# Fitting a minibinder to a greasy, lysine-edged helical surface

The site posed a mixed chemical problem. Its helices displayed leucine, valine, isoleucine and methionine side chains, which a partner could shield from water, right beside lysines, whose charged tips are costly to bury without a polar counterpart. The target was a Bacillaceae sequence annotated as 6-phospho-beta-glucosidase, possibly a single domain of it, and the binder was a helical minibinder of 75 residues. Nothing was tested at the bench; all structures and effects on binding were model predictions.

Target sequence: MEVDFMKKAYGILYEIENLLRYSIEDTMSKEYGNDWFLKAPLTMKYQLYKKSFSSFYYHELISLIKGYPCFTTKFNSSAIIQLQETIPIRNKIAHCKALTQEEYDKLEVAHYATKMSVLSEVIIKLKNKMVYI

Starting binder: SERAKADRVMKRAREMKERGASAEEIFQYIKEEYKGAGLSQEQLAALRRVVQILGSEPVESFAEPLYKTLHEVFV

Structure prediction before any mutation:
């Protein structure tokens, strides 16, 4: 396995996680306010988080998106499944194990799905014609 | 017309992408072309993010979504 292949795979994973964190922060703060990390689990009657959001592992970001209904209009079931399929792939990358081409392709599919989900969120903001009096 | 402007802007943005221009360079070009449109700072930040997201794609995956976005926003 070439080093450049794995460098690119890591870069894709890095971008996926950054996009997920952006969407979570934006969506959750809009739904639950600036203190969403505390208020959201209280509102849903979930267990309070025992660590900071910045400490969340990759699979915990995906679980958060699945666990809150405000994401159903942003990540369809196909995108969620594609993201879930990358969890073992992320673990291989984290342990410096080489990916197969099939695993790399799944990572690219999830990357594209995540980009398109976040893109649609951002386009709505861009199209919003705010009239201030 | 605004359609003709969107076509010109997209053609130039595609050429910039093909030549290896950064997402930031492409964003600055689009921002300048539409400076008279009165975009808010929030809309400009959104436009920057659209270009950044698409700029990480190959040119074949960059052009159509960006053109559709420009058309929906400005046309």
């Amino acid at each position: 396995m070439e080093v450049d292949f794995m460098k690119k795979a890591y870069g894709i994973l890095y971008e996926i996680e950054n996009l997920l964190r952006y969407s979570i922060e934006d969506t959750m703060s809009k739904e639950y306010g600036n203190d969403w990390f505390l208020k959201a689990p209280l509102t849903m009657k979930y267990q309070l988080y025992k660590k900071s959001f910045s400490s969340f592992y990759y699979h915990e970001l995906i679980s958060l998106i699945k666990g809150y209904p405000c994401f159903t209009t942003k990540f369809n079931s196909s995108a969620i499944i594609q993201l879930q399929e990358t969890i073992p792939i992320r673990n291989k990358i984290a342990h410096c194990k080489a990916l197969t081409q099939e695993e790399y392709d799944k990572l690219e599919v999830a990357h594209y799905a995540t980009k398109m989900s976040v893109l649609s969120e951002v386009i709505i903001k861009l199209k919003n014609k705010m009239v201030y009096i | 017309s605004e359609r003709a402007k969107a076509d010109r802007v997209m053609k130039r943005a595609r050429e910039m992408k093909e030549r290896g221009a950064s997402a930031e360079e492409i964003f600055q070009y689009i921002k300048e072309e539409y400076k008279g449109a009165g975009l808010s700072q929030e809309q400009l930040a959104a436009l920057r993010r659209v270009v950044q997201i698409l700029g990480s794609e190959p040119v074949e995956s960059f052009a159509e979504p960006l053109y559709k976005t420009l058309h929906e926003v400005f046309v």

In the starting model, binder helix 3 lay along target K115, V118, L119, V122 and L126, with further contacts from the following loop and helix 4. All changes were made in the binder. Each mutant was built on and compared with the reference, meaning the best design up to that point.

## 1. V73T

Binder V73, in helix 4, rested against target L126. Replacing it with threonine was predicted to be neutral, and the starting design remained the reference. T73 kept the same contact, probably because threonine preserves the branched shape of valine while exchanging a methyl for a hydroxyl.

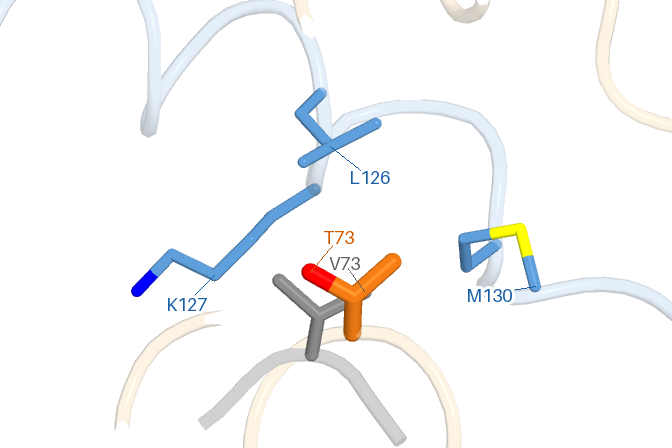
V73T near target L126, K127 and M130, with the old side chain in gray, the new one in orange and target residues in blue. Throughout, dashed lines are the polar contacts of just the one model drawn; some don't hold up in repeat predictions, and the text doesn't count them.

## 2. S56V/V73T

Binder S56, at the end of helix 3, hydrogen-bonded to target K115, while V73 touched target L126. The double mutant ranked far lower and was dropped. It could not be placed reliably on the target. Since V73T alone had been tolerated, suspicion fell on S56V, which removed the hydroxyl that had engaged the lysine, although a joint effect remained possible.

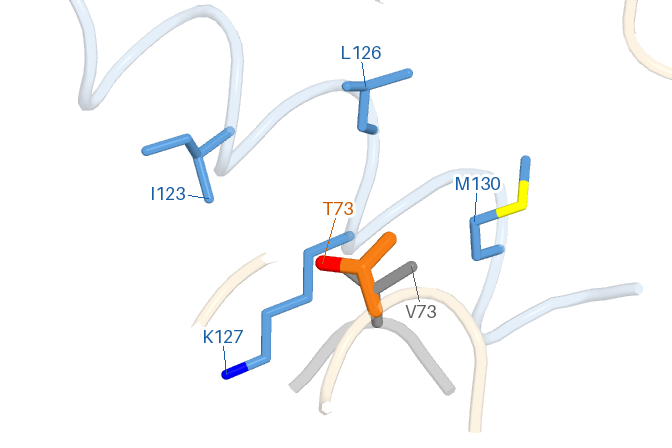
The V73T change of this mutant, with target I123, L126, K127 and M130.

## 3. V50I/A63V

In helix 3, binder V50 sat against target L119 and V122; A63, in helix 4, had no persistent partner on the target. Predicted affinity was essentially unchanged, so neither change was kept. I50 reached additionally to target I123 and L126, and V63 stayed out of the interface. Touching more of the hydrophobic surface brought no net gain in this pairing.

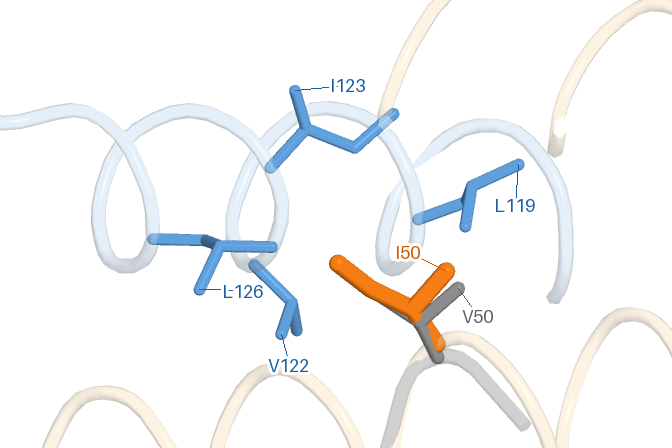
V50I among target L119, V122, I123 and L126.

## 4. E72Y

Binder E72, in helix 4, only grazed target I123 and K127. Tyrosine here was predicted to be deleterious, and the glutamate stayed. Y72 lay against both residues and made a hydrogen bond with K127 involving the backbone, but binder I53 lost contact with target V118. The ring may have shifted helix 3 out of its seat, and it also removed a negative charge near a lysine.

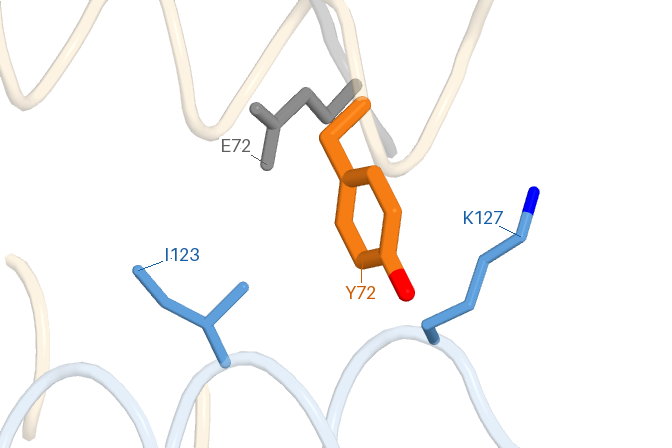
E72Y beside target I123 and K127.

## 5. A46D

The methyl group of binder A46, in helix 3, touched target L126. With aspartate in its place, predicted affinity rose, and this mutant became the reference. D46 contacted target V122, K125 and L126 and formed salt bridges with K125 and K129. Placing a carboxylate between lysines one helical turn apart probably outweighed the loss of the hydrogen bond from binder Q43 to the backbone of target L126.

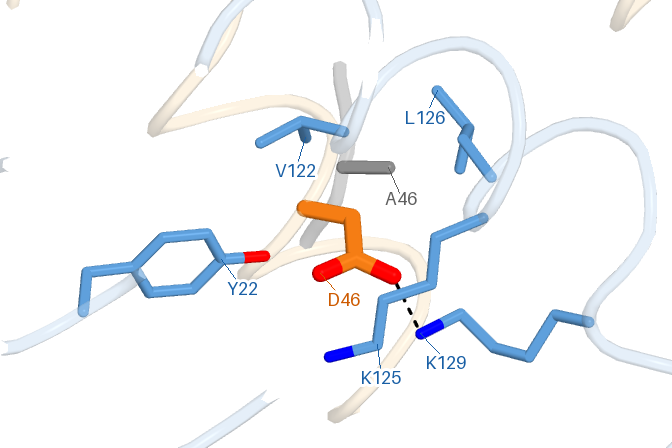
A46D with target Y22, V122, K125, L126 and K129.

## 6. L47E/V50A

Both changes fell in helix 3, where binder L47 brushed target L126 and V50 covered target L119 and V122. The pair was predicted to be severely damaging and was discarded. No dependable bound arrangement emerged. Shrinking the valine plausibly left a gap, while the glutamate brought charge near a nonpolar surface, but the two effects could not be separated.

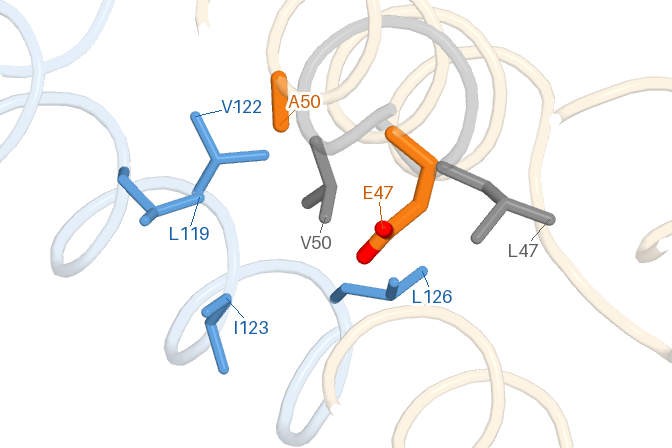
L47E/V50A overlaid on the earlier design's pose, with target L119, V122, I123 and L126.

## 7. S40L/P65L

Neither binder S40, in a loop, nor P65, in helix 4, made lasting contact with the target. The mutant ranked far higher, and both leucines joined D46 in the new reference. L65 settled against target M116 and L119, whereas L40 found no steady partner; a salt bridge from binder E42 to target K125 disappeared.

The new hydrophobic contact made position 65 the likelier source of the gain. Replacing proline, which lacks a backbone NH, may also have steadied the helix. Neither change was tried alone, however, so the credit belonged to the pair.

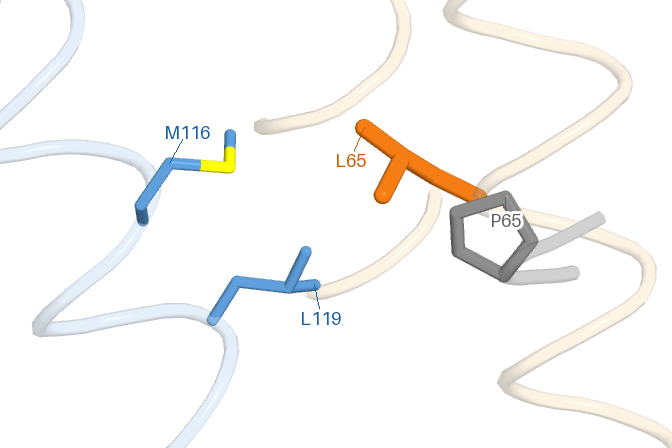
P65L next to target M116 and L119.

## 8. T69S

Binder T69, in helix 4, leaned on target I123. Trimming it to serine was predicted to be beneficial, and the change was carried into the reference. S69 still touched I123, which now also met binder V50 and V73. Removing a methyl group seemingly let the helices close around this isoleucine, so that a smaller residue improved the fit of its neighbors.

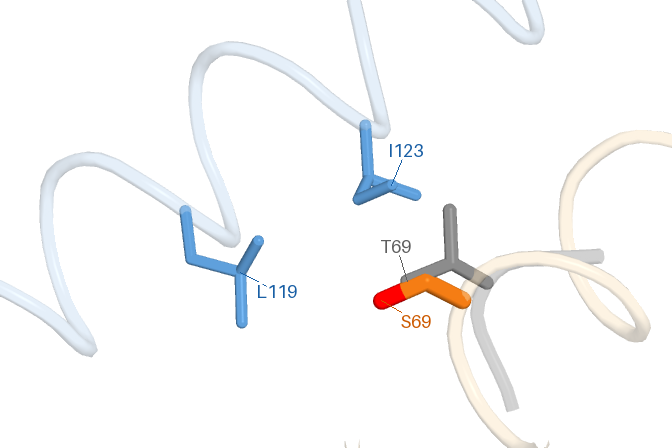
T69S with target L119 and I123.

## 9. R49W

The long side chain of binder R49, in helix 3, lay against target Y22 and V122. The tryptophan mutant was inferior by the score and was set aside. W49 kept Y22 and reached target L19 but gave up V122. A rigid ring may have been less able than a flexible arginine to span the two target helices.

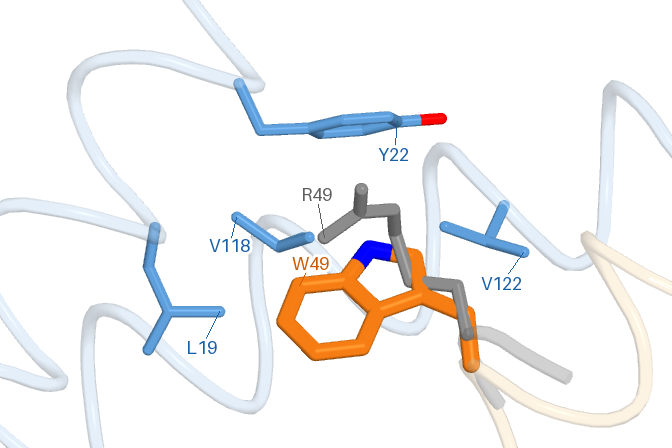
R49W near target L19, Y22, V118 and V122.

## 10. L39Y

Binder L39, in the loop before helix 3, contacted target M130. Predicted affinity fell sharply with tyrosine, so the leucine was retained. Y39 still touched M130, and the contacts did not explain the drop. One possibility was that the larger, more polar side chain fitted poorly into the binder's own fold.

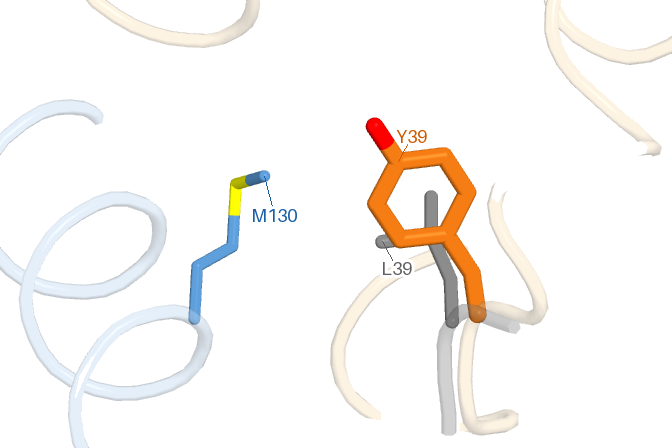
L39Y beside target M130.

## 11. R3E

Binder R3, in helix 1, had no stable contact with the target. Reversing its charge was predicted to be tolerated, leaving the reference unchanged. E3 was likewise uninvolved, which suggested that negative charge added away from the target's lysines offered little.

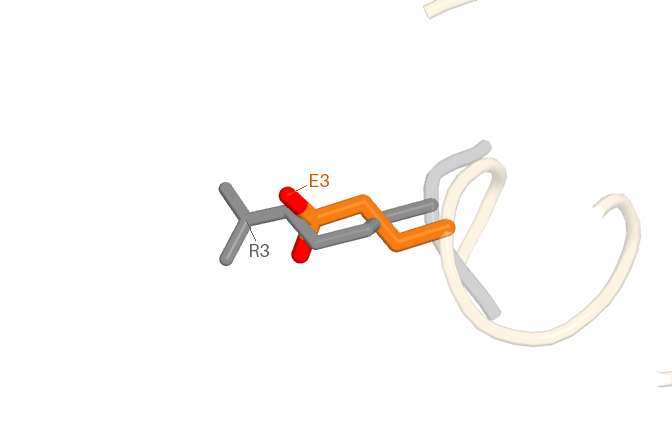
R3E, with no target residue near enough to be drawn.

## 12. E42K

Binder E42, early in helix 3, lay against target K129 and formed a salt bridge with it. The lysine mutant ranked about level with the reference and was not adopted. K42 had no steady target contact. The lost ion pair was apparently worth little, perhaps because binder D46 already paired with the same lysine.

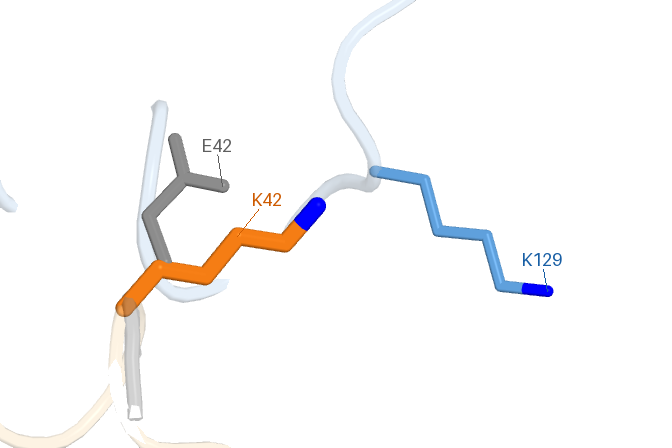
E42K and target K129.

## 13. S69I

Binder S69 faced target I123 from helix 4. Isoleucine at this position ranked lower, and serine stayed. I69 touched target L119 as well as I123, but binder V50 and V73 both lost I123, and binder E72 lost a salt bridge to target K127. Like the original threonine, the branched side chain appeared to act as a spacer that held its neighbors off the target.

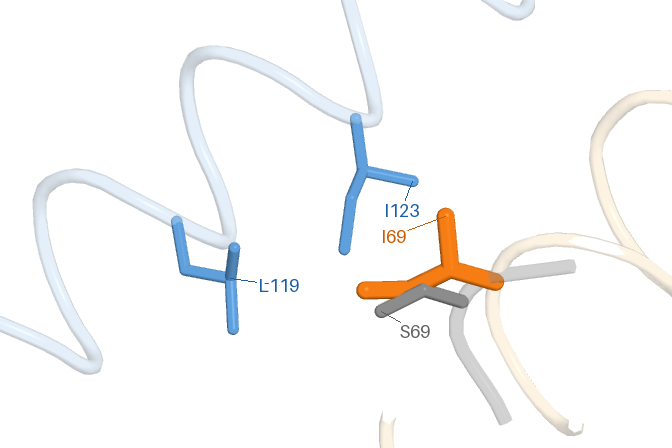
S69I against target L119 and I123.

## 14. S56K

The hydroxyl of binder S56, closing helix 3, was hydrogen-bonded to target K115. A change to lysine was predicted to be strongly deleterious and was rejected. K56 formed a salt bridge with target E15 instead of the bond to K115. The new pair probably could not repay that loss and the cost of another positive charge near K115. Together with the mutant containing S56V, this pointed to a need for a small hydrogen-bonding side chain.

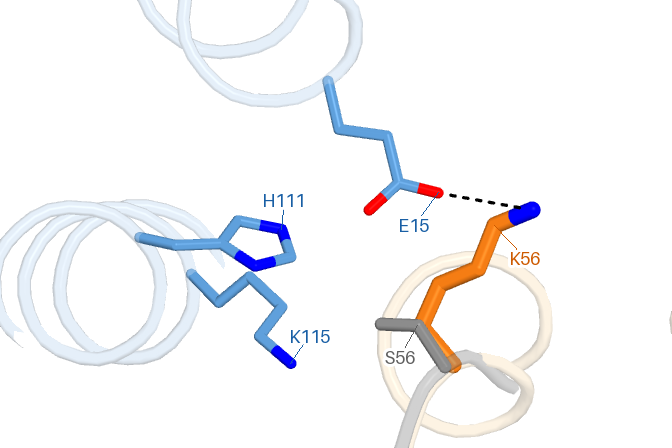
S56K with target E15, H111 and K115.

## 15. E42Q

Binder E42, salt-bridged to target K129, was this time replaced by its uncharged amide counterpart. The change was predicted to be neutral, and the reference stood. Q42 made only glancing contact with target K125 and K129. With both neutralization and reversal tolerated, the charge at this position looked dispensable.

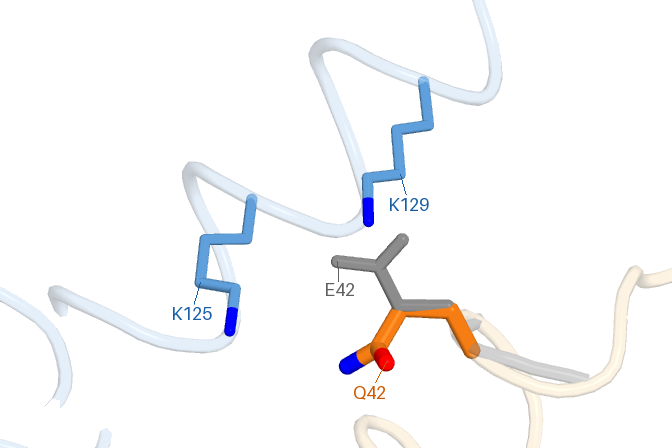
E42Q near target K125 and K129.

## 16. E57R/F74E

Binder E57, in the loop after helix 3, rested on target Y112 and paired with target K115; F74, in helix 4, lay against target M130. The mutant was far inferior by the score and went no further. The model found no convincing way to seat it. Arginine could have repelled K115, and glutamate could have spoiled the nonpolar contact with M130, so either change or both may have been responsible.

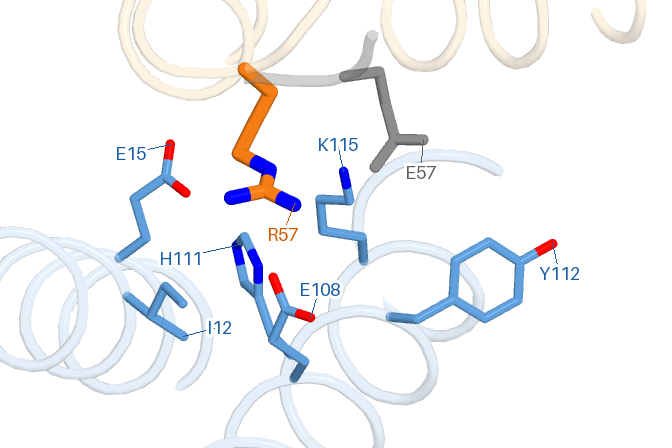
E57R with nearby target residues including E15, E108, Y112 and K115.

## 17. I53L

Binder I53, in helix 3, nestled among target L19, K115, V118 and L119. Predicted affinity fell with the isomeric leucine, and isoleucine was kept. L53 touched the same residues, but neighboring binder L54 lost target L119. Moving the branch point of the side chain may have been enough to disturb a close fit.

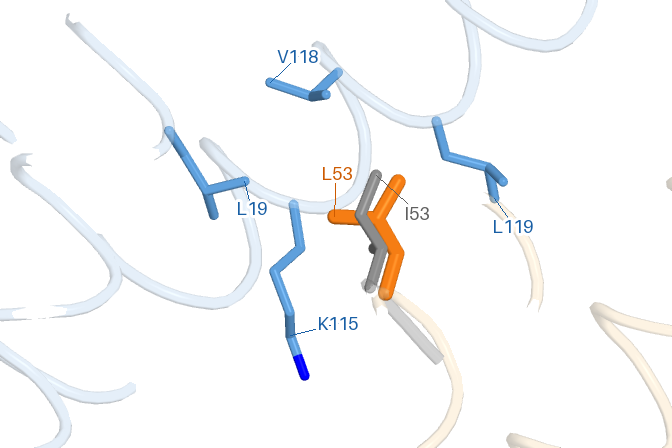
I53L among target L19, K115, V118 and L119.

## 18. I53Y

The same binder isoleucine, bordered by target L19, K115, V118 and L119, was changed to tyrosine. This was predicted to be highly damaging, and the reference was again retained. The bound geometry was too uncertain to assign contacts. A hollow that distinguished isoleucine from leucine was presumably too tight for a phenol ring.

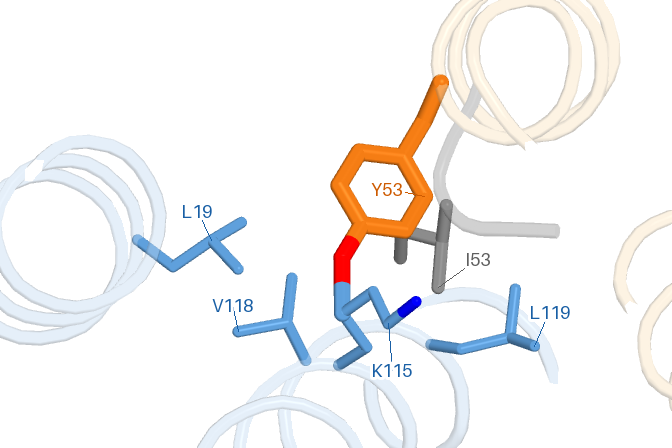
I53Y with target L19, K115, V118 and L119.

## 19. D46E/S69T

Binder D46 touched target V122 and L126 and bridged K125 and K129, while binder S69 met target I123. Enlarging both gave a mutant that ranked lower and was not kept. E46 gained a hydrogen bond to target Y22 and held V122 and K125, but lost L126 and K129. T69 still touched target I123, whereas binder V50 and V73 no longer did. Undoing the earlier T69S gain could have explained the decline by itself, so the effect of D46E remained unresolved.

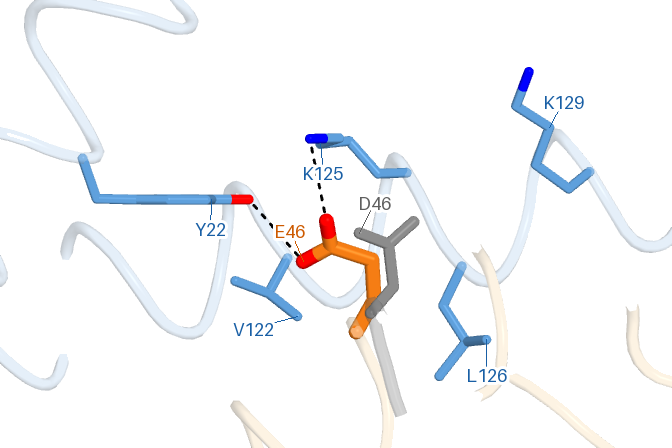
D46E beside target Y22, V122, K125, L126 and K129.

## The final design

The best design was mutant 8, which carried S40L/A46D/P65L/T69S. It ranked far higher than the start, and its interface was predicted with confidence.

Final binder: SERAKADRVMKRAREMKERGASAEEIFQYIKEEYKGAGLLQEQLADLRRVVQILGSEPVESFAELLYKSLHEVFV

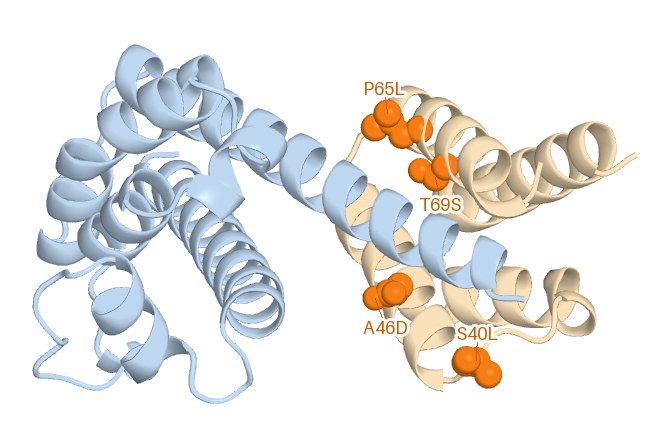
The whole final complex, with the target in pale blue, the binder in pale orange and the side chains of S40L/A46D/P65L/T69S as orange spheres.

## What this target wants from a binder

The predictions favored a closely fitted aliphatic center. Binder L47, V50, I53 and L54 covered the target strip of V118, L119, V122, I123 and L126, with isoleucine preferred at 53 over leucine or tyrosine. Binder R49 spanned target Y22 and V122. In helix 4, a small serine at 69 appeared to let V50 and V73 reach target I123. Binder L65, favored together with L40, extended the nonpolar contact to target M116, while binder L39 and F74 met target M130 at the other end.

Around that center, the models favored specific partners for the target's lysines: aspartate at binder 46 for K125 and K129, and serine at binder 56 for K115. Binder E57 and E72 also paired with target K115 and K127, although the worth of those salt bridges was not isolated. Charge at binder positions 3 and 42 mattered little.

The predictions argued against aromatic replacements at binder 39, 49, 53 and 72, branched bulk at 69, and loss of the hydroxyl at 56. They also disfavored both double changes that put glutamate in place of a hydrophobic contact residue. Several side chains gained contacts while other binder residues lost theirs, so a change was best judged by how the whole interface settled around it.